Substitutions in a minibinder against alligator erythropoietin

The starting design, a 63-residue minibinder, lay with its second and third helices against a largely helical face of alligator erythropoietin, the hormone that drives red blood cell production.

Target sequence: MGVGAGLWTLLSMLLLMPGPVQAGAPRPMCDPRVLEMFIRETQDAEKAAAACGAACDLPDILMLPETKVNFNEWQQMSWPARVQEVWGGHTLLVTALCRARELVTEPGTRVTLERMHNVVRGVGQILRNHEAKPPPLAPPPGSPARSVLRLLGAQSNFLRGKVSLLLADACRGGGPT

Starting design: MSIRDEVRRFIRRLRRLRRERDNDFDKDMLESMADALEKGLGGSAEEISRALFYAEFLLRLFR

The binder's second helix ran along the target's Thr67 to Phe71 stretch and reached target Arg160. Its third helix covered target Ser164 to Arg172 and extended to target Glu36. All structures and binding effects described here are model predictions, and experiments might show something different. Each design was built from, and compared with, the best one up to that point, called the working design. Substitutions always refer to the binder.

1. L58M, in the third helix, was examined first, and it enhanced predicted binding. Met58 rested against target Ser164 and Leu165, as the leucine had. Elsewhere, binder Asp28 gained a salt bridge to target Lys68, while binder Met29 left target Leu165. The more flexible methionine may have let the helices settle differently, although its own contacts did not explain the gain. This became the working design.

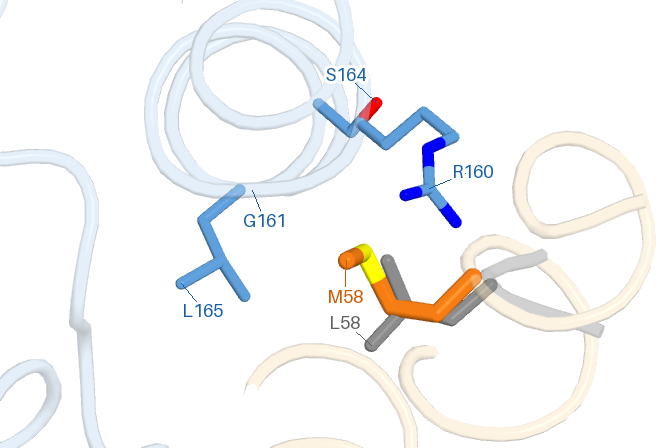
L58M beside target Ser164 and Leu165, with the old side chain in gray, the new one in orange and target residues in blue. Here and below, any dashes link polar atoms that lie close in one sampled model; a bond that most other predictions lack is treated as absent in the text.

2. F25W, M33S and R50Q were introduced together, and predicted binding improved. The pose shifted. In the second helix, Trp25 kept the phenylalanine's contacts with target Thr67, Asn157 and Arg160, added Lys68 and Gly161, and hydrogen-bonded to Thr67, which a phenylalanine ring cannot do. Ser33 met target Phe71, where the methionine had had no steady partner. In the third helix, Gln50 lay against target Gln75, ending the like-charge pairing of Arg50 with target Arg172. Any of these could have helped, and all three were carried forward.

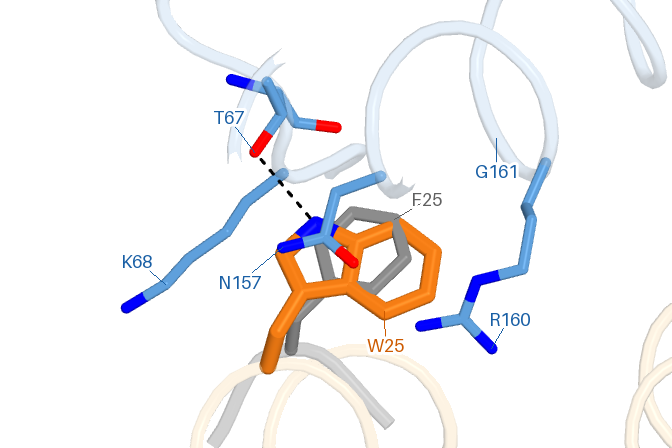
F25W among target Thr67, Lys68, Asn157, Arg160 and Gly161.

3. K39Y, Y54V and F57Q yielded a binder predicted to grip the target far less firmly. Tyr54, in the third helix, had contacted target Phe71, Trp74, Gln75 and Leu165 and hydrogen-bonded to Arg82 and Asp169; valine retained only Phe71. Gln57 kept target Ala168 but lost the phenylalanine's hold on Ser164 and Leu165. Position 39 only grazed target Asn72 in either form. The loss of aromatic bulk from the third helix was the likely cause, though the substitutions were not separated.

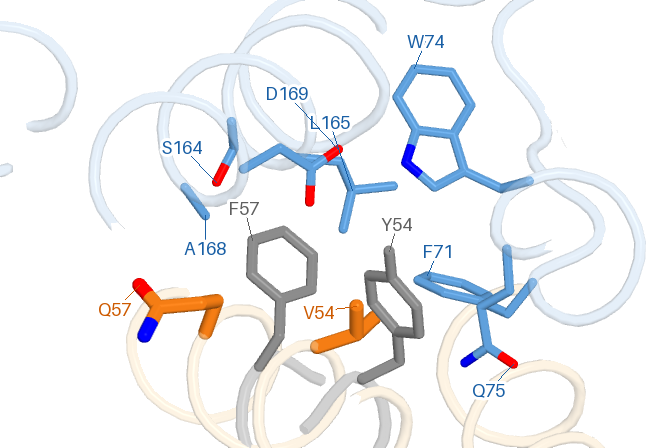
Y54V and F57Q near target Phe71, Trp74, Gln75, Leu165, Ala168 and Asp169.

4. After M29Q, the computed affinity was lower. Met29, in the second helix, had lain against target Lys68, Val69 and Phe71. Glutamine added a hydrogen bond to the Val69 backbone but gave up Phe71, and binder Ala36 also lost that ring. The new polar bond apparently did not repay the loss of nonpolar contact.

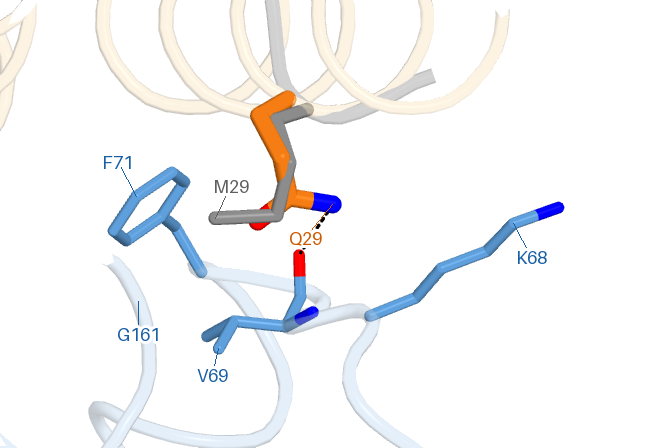
M29Q beside target Lys68, Val69 and Phe71.

5. The predicted affinity of the A55G and F57V design came out behind that of the working design. Val57 only skimmed target Ser164, Leu165 and Ala168, which the phenylalanine had covered. Position 55 had no steady target contact before or after, but glycine tends to destabilize helices. Either the reduced coverage or a looser third helix could have been responsible.

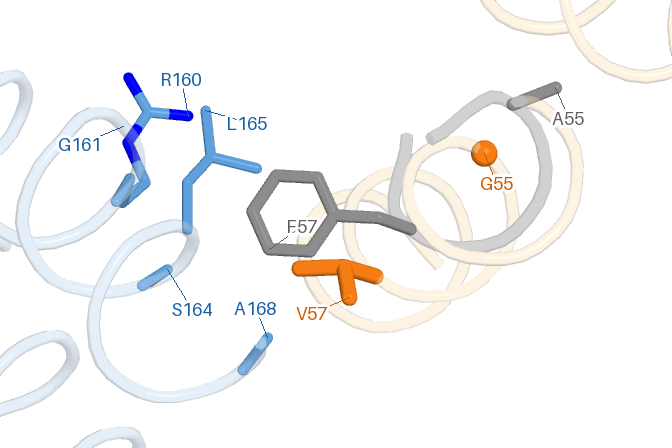
F57V and A55G, with target Ser164, Leu165 and Ala168.

6. W25L and F53Y greatly diminished modelled binding. Leu25 still reached target Asn157, Arg160 and Gly161 but lost Thr67 and Lys68. The pose shifted, and binder Asp28 and Met29 also parted from Lys68. Tyr53 kept the phenylalanine's contacts with target Ala168 and Arg172 and added hydrogen bonds to their backbone. The lost contacts thus clustered on the target loop, pointing to removal of the tryptophan as the more probable cause.

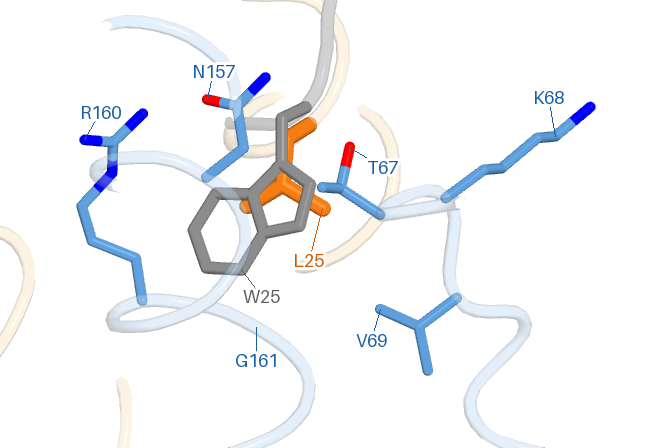
W25L between target Thr67 to Val69 and target Asn157, Arg160 and Gly161.

7. With M29V, Y54N and F62R, predicted binding worsened sharply. Val29 and Asn54 each retained only target Phe71, so the former no longer reached Lys68 or Val69 and the latter lacked the tyrosine's hydrogen bonds. Arg62, near the binder's C-terminus, was as marginal to target Arg160 as the phenylalanine had been. The pose moved, and the shorter side chains at 29 and 54 seemed unable to span their sites.

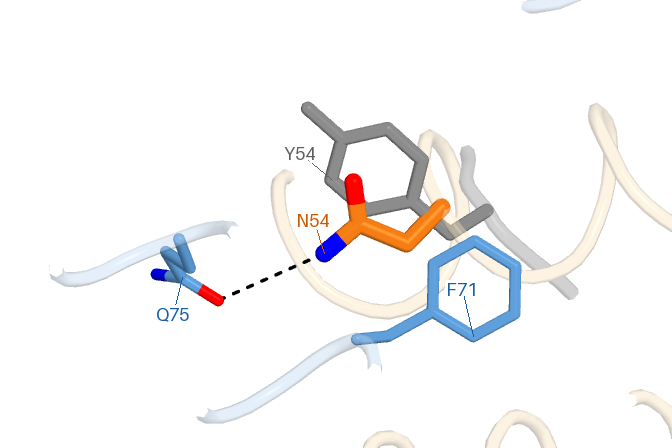
Y54N near target Phe71 and Gln75.

8. D28K, S32R and M58L gave a binder expected to hold the target much less firmly. It could not be placed on the target with confidence, so its contacts were unknown. In the working design, Asp28 paired with target Lys68, Ser32 hydrogen-bonded to the backbone of target Val69 and Phe71, and Met58 touched Phe71. Lysine at 28 would face a like charge, and arginine might not fit where serine had, but both explanations remained conjecture.

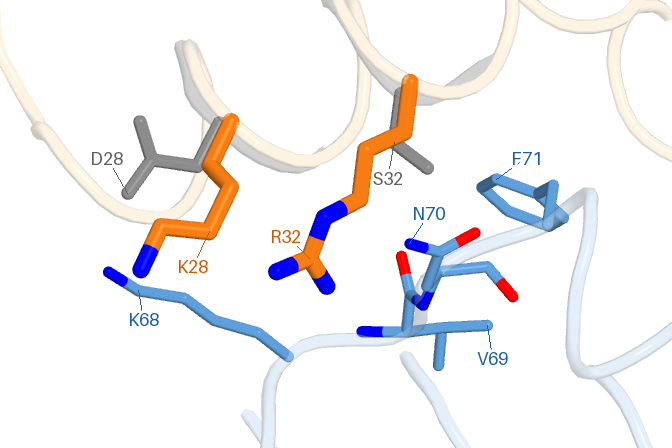
S32R and D28K laid onto the working design's pose, beside target Lys68, Val69, Asn70 and Phe71.

9. After D28E, F53A and M58L, the modelled affinity was much lower. Glu28 preserved the salt bridge to target Lys68, and Leu58 preserved the contact with target Phe71. Ala53, however, lost target Ala168 and scarcely reached Arg172. The pose shifted, and binder Tyr54 lost its hydrogen bond to target Arg82. Alanine was plausibly too small for this site, although undoing the earlier L58M may also have contributed.

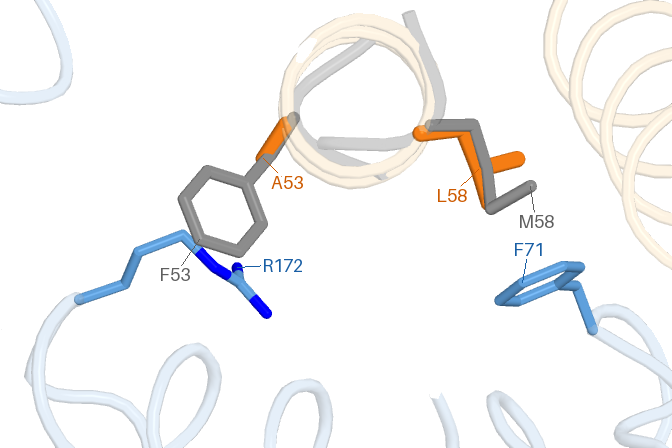
F53A and M58L, with target Phe71 and Arg172.

10. The computed affinity of the D26E, M29F and Y54E design fell far behind. Glu26 maintained the salt bridge to target Arg160, and Phe29 kept target Val69 and Phe71 while trading Lys68 for Gly161. Glu54 merely brushed target Gln75, abandoning the rest of the tyrosine's site. This was the most conspicuous loss, and a carboxylate would be poorly suited to a partly nonpolar patch that includes target Asp169.

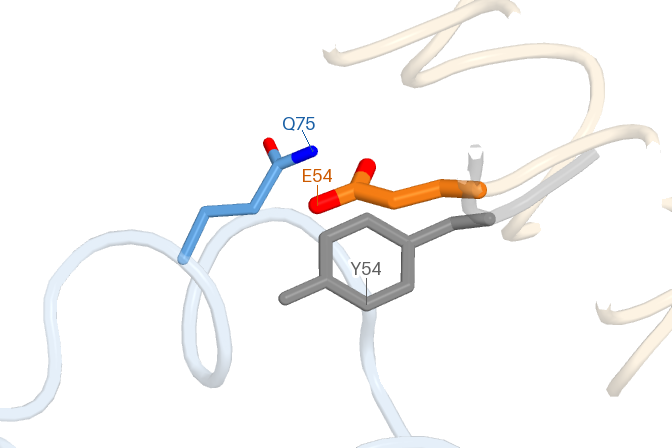
Y54E next to target Gln75.

11. Q50Y, F57L and M58I markedly diminished predicted binding. Tyr50 kept target Gln75, reached Arg172 and hydrogen-bonded to Arg82 and Asp169. Leu57 held only Leu165 of the phenylalanine's target partners, and Ile58 still met target Phe71. Binder Leu61 lost target Arg160. The contacts did not readily account for so large a decline, but the added hydrogen bonds were evidently not enough to prevent it.

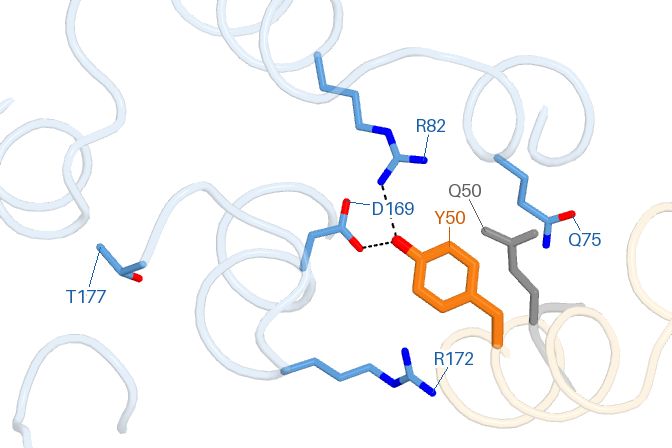
Q50Y among target Gln75, Arg82, Asp169 and Arg172.

12. L61V was made alone, and computed binding worsened. Leu61, near the end of the third helix, had leaned on target Arg160, which the shorter valine hardly reached. No other contact changed, suggesting that this position needed leucine's length, and perhaps its stronger preference for a helix.

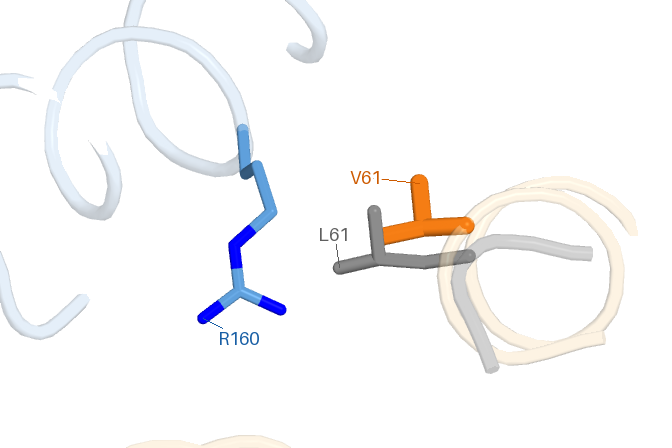
L61V beside target Arg160.

13. F62W yielded a binder predicted to grip the target less firmly. Unlike the phenylalanine, Trp62 pressed against target Arg160 and hydrogen-bonded to its backbone. The pose shifted, however: binder Leu61 lost Arg160, binder Phe57 lost target Leu165, and binder Arg21 came close to the like charge of Arg160. The larger ring appeared to gain its contacts at its neighbors' expense.

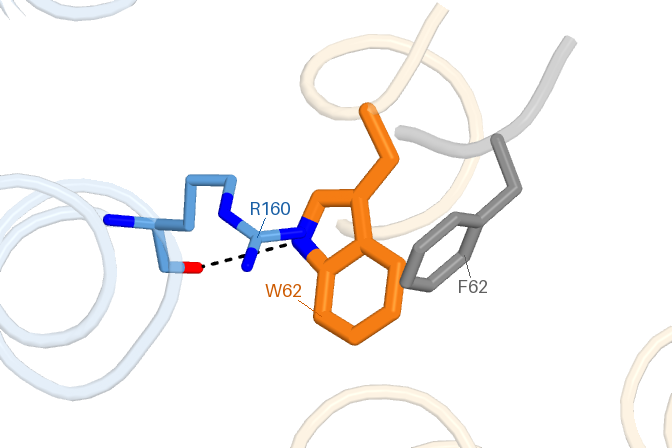
F62W beside target Arg160.

14. After F53L and F57V, the predicted affinity was higher. Leu53 retained target Ala168 and Arg172, while Val57 kept only Leu165. Binder Ser49 gained a hydrogen bond to target Arg172, binder Arg60 formed a salt bridge with target Glu36, and binder Ser32 settled against target Phe71. The smaller pair may have let the third helix seat better. Because F57V had also appeared in the weaker design 5, it could not be called favorable by itself. Both substitutions entered the working design.

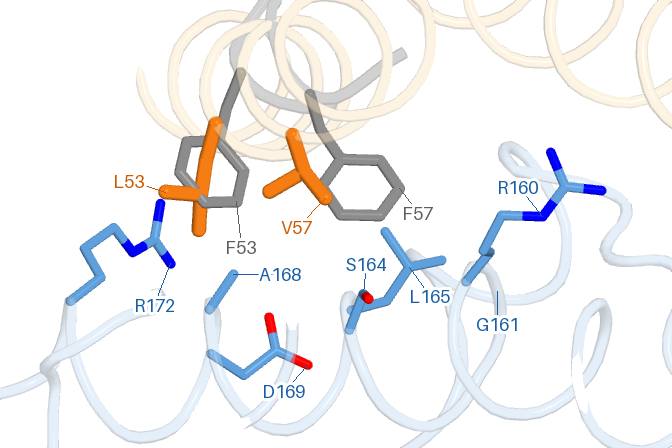
F57V and F53L along target Leu165, Ala168 and Arg172.

15. The modelled affinity of the R60Q design came out about even. Gln60 had no steady target contact, so the salt bridge to target Glu36 disappeared, as did binder Ser49's hydrogen bond to target Arg172. Binder Trp25 regained target Gly161. The salt bridge, at the edge of the interface, seemed to contribute little. The working design kept Arg60.

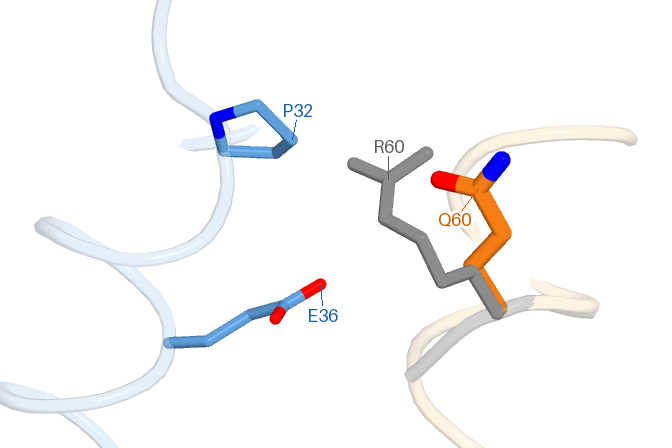
R60Q near target Pro32 and Glu36.

16. W25V and Q50N reduced predicted binding. Val25 retained only target Asn157, losing Thr67, Lys68 and Arg160, and binder Asp28 and Met29 again let go of Lys68. Asn50 stayed against target Gln75 and added a hydrogen bond to Arg172. The resemblance to design 6 supported the inference that the tryptophan helped secure the target loop.

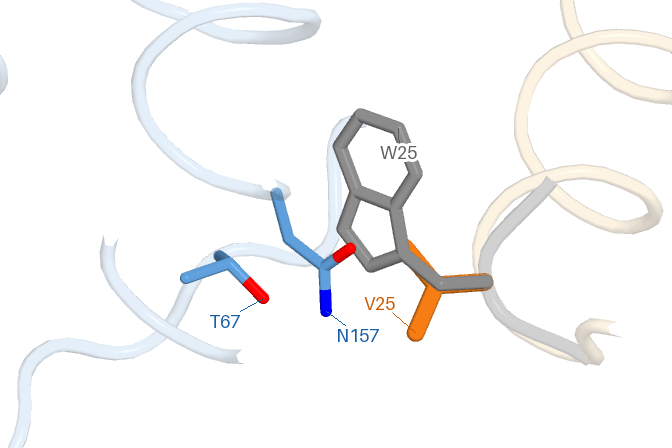
W25V with target Thr67 and Asn157.

17. With A36S and S49E, computed binding held roughly steady. Ser36, in the second helix, met target Phe71 as the alanine had. Glu49 lost the serine's hydrogen bond to target Arg172 and formed no salt bridge in its place, despite the opposite charges. Both positions seemed tolerant of these substitutions, and neither was carried forward.

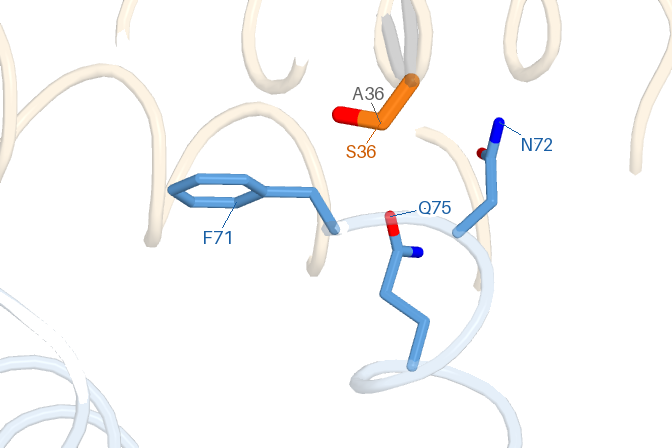
A36S near target Phe71, Asn72 and Gln75.

18. S32I, D35N and Y54E gave a binder predicted to grip the target far less firmly. Ile32 lacked the hydroxyl that had bonded to the backbone of target Phe71, and it only grazed Val69 and Asn70. Asn35 lost the aspartate's faint contact with target Asn72. Glu54 hydrogen-bonded to target Gln75 but had none of the tyrosine's other partners. The losses at 32 and 54 probably both mattered, as both residues had engaged Phe71.

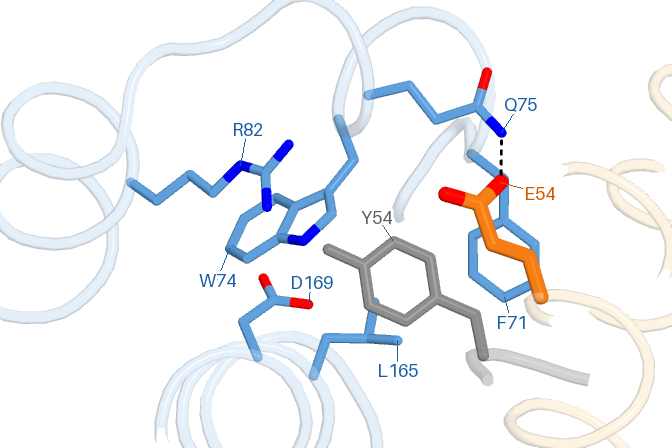
Y54E amid target Phe71, Trp74, Gln75, Arg82, Leu165 and Asp169.

Design 14 was the best overall, combining F25W, M33S, R50Q, F53L, F57V and L58M. Its interface was modelled with confidence, and its predicted binding was far better than that of the starting design.

Final design: MSIRDEVRRFIRRLRRLRRERDNDWDKDMLESSADALEKGLGGSAEEISQALLYAEVMLRLFR

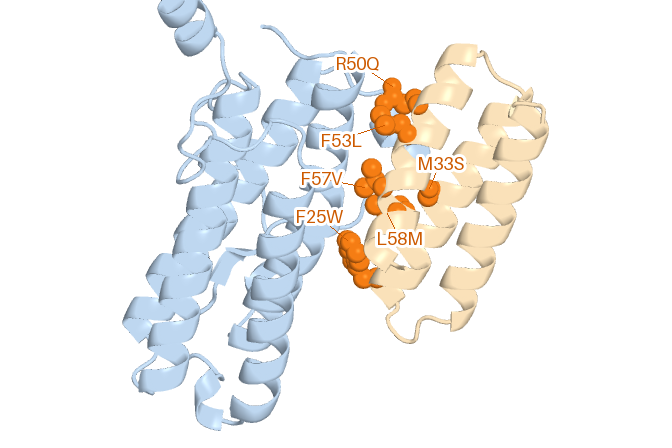
The final complex, with the target in pale blue, the binder in pale orange and side chains that differ from the start as orange spheres.

The predictions favored a large aromatic residue with hydrogen-bonding capacity on each of the binder's two contacting helices. Trp25 linked the target's Thr67 and Lys68 loop to Asn157 and Arg160, while Tyr54 spanned target Phe71, Trp74 and Leu165 and bonded to Arg82 and Asp169. Every design that replaced either fared worse, although always with other substitutions present. Around target Phe71, the favored binder residues were flexible, nonpolar methionines at 29 and 58 and small side chains at 32, 33 and 36, with Ser32 bonding to the target backbone. Along the third helix, they were leucine at 53 paired with valine at 57, neutral glutamine at 50, and leucine at 61 to reach target Arg160. Acidic residues at 26 and 28 complemented target Arg160 and Lys68, whereas the polar contacts of 49 and 60 appeared dispensable.

The predictions argued against glutamine at 29, valine at 61 and tryptophan at 62. Less directly, they disfavored shrinking 25 or 54, alanine at 53, glycine at 55, bulk at 32 and positive charge at 28. New hydrogen bonds did not rescue designs that gave up nonpolar contact elsewhere.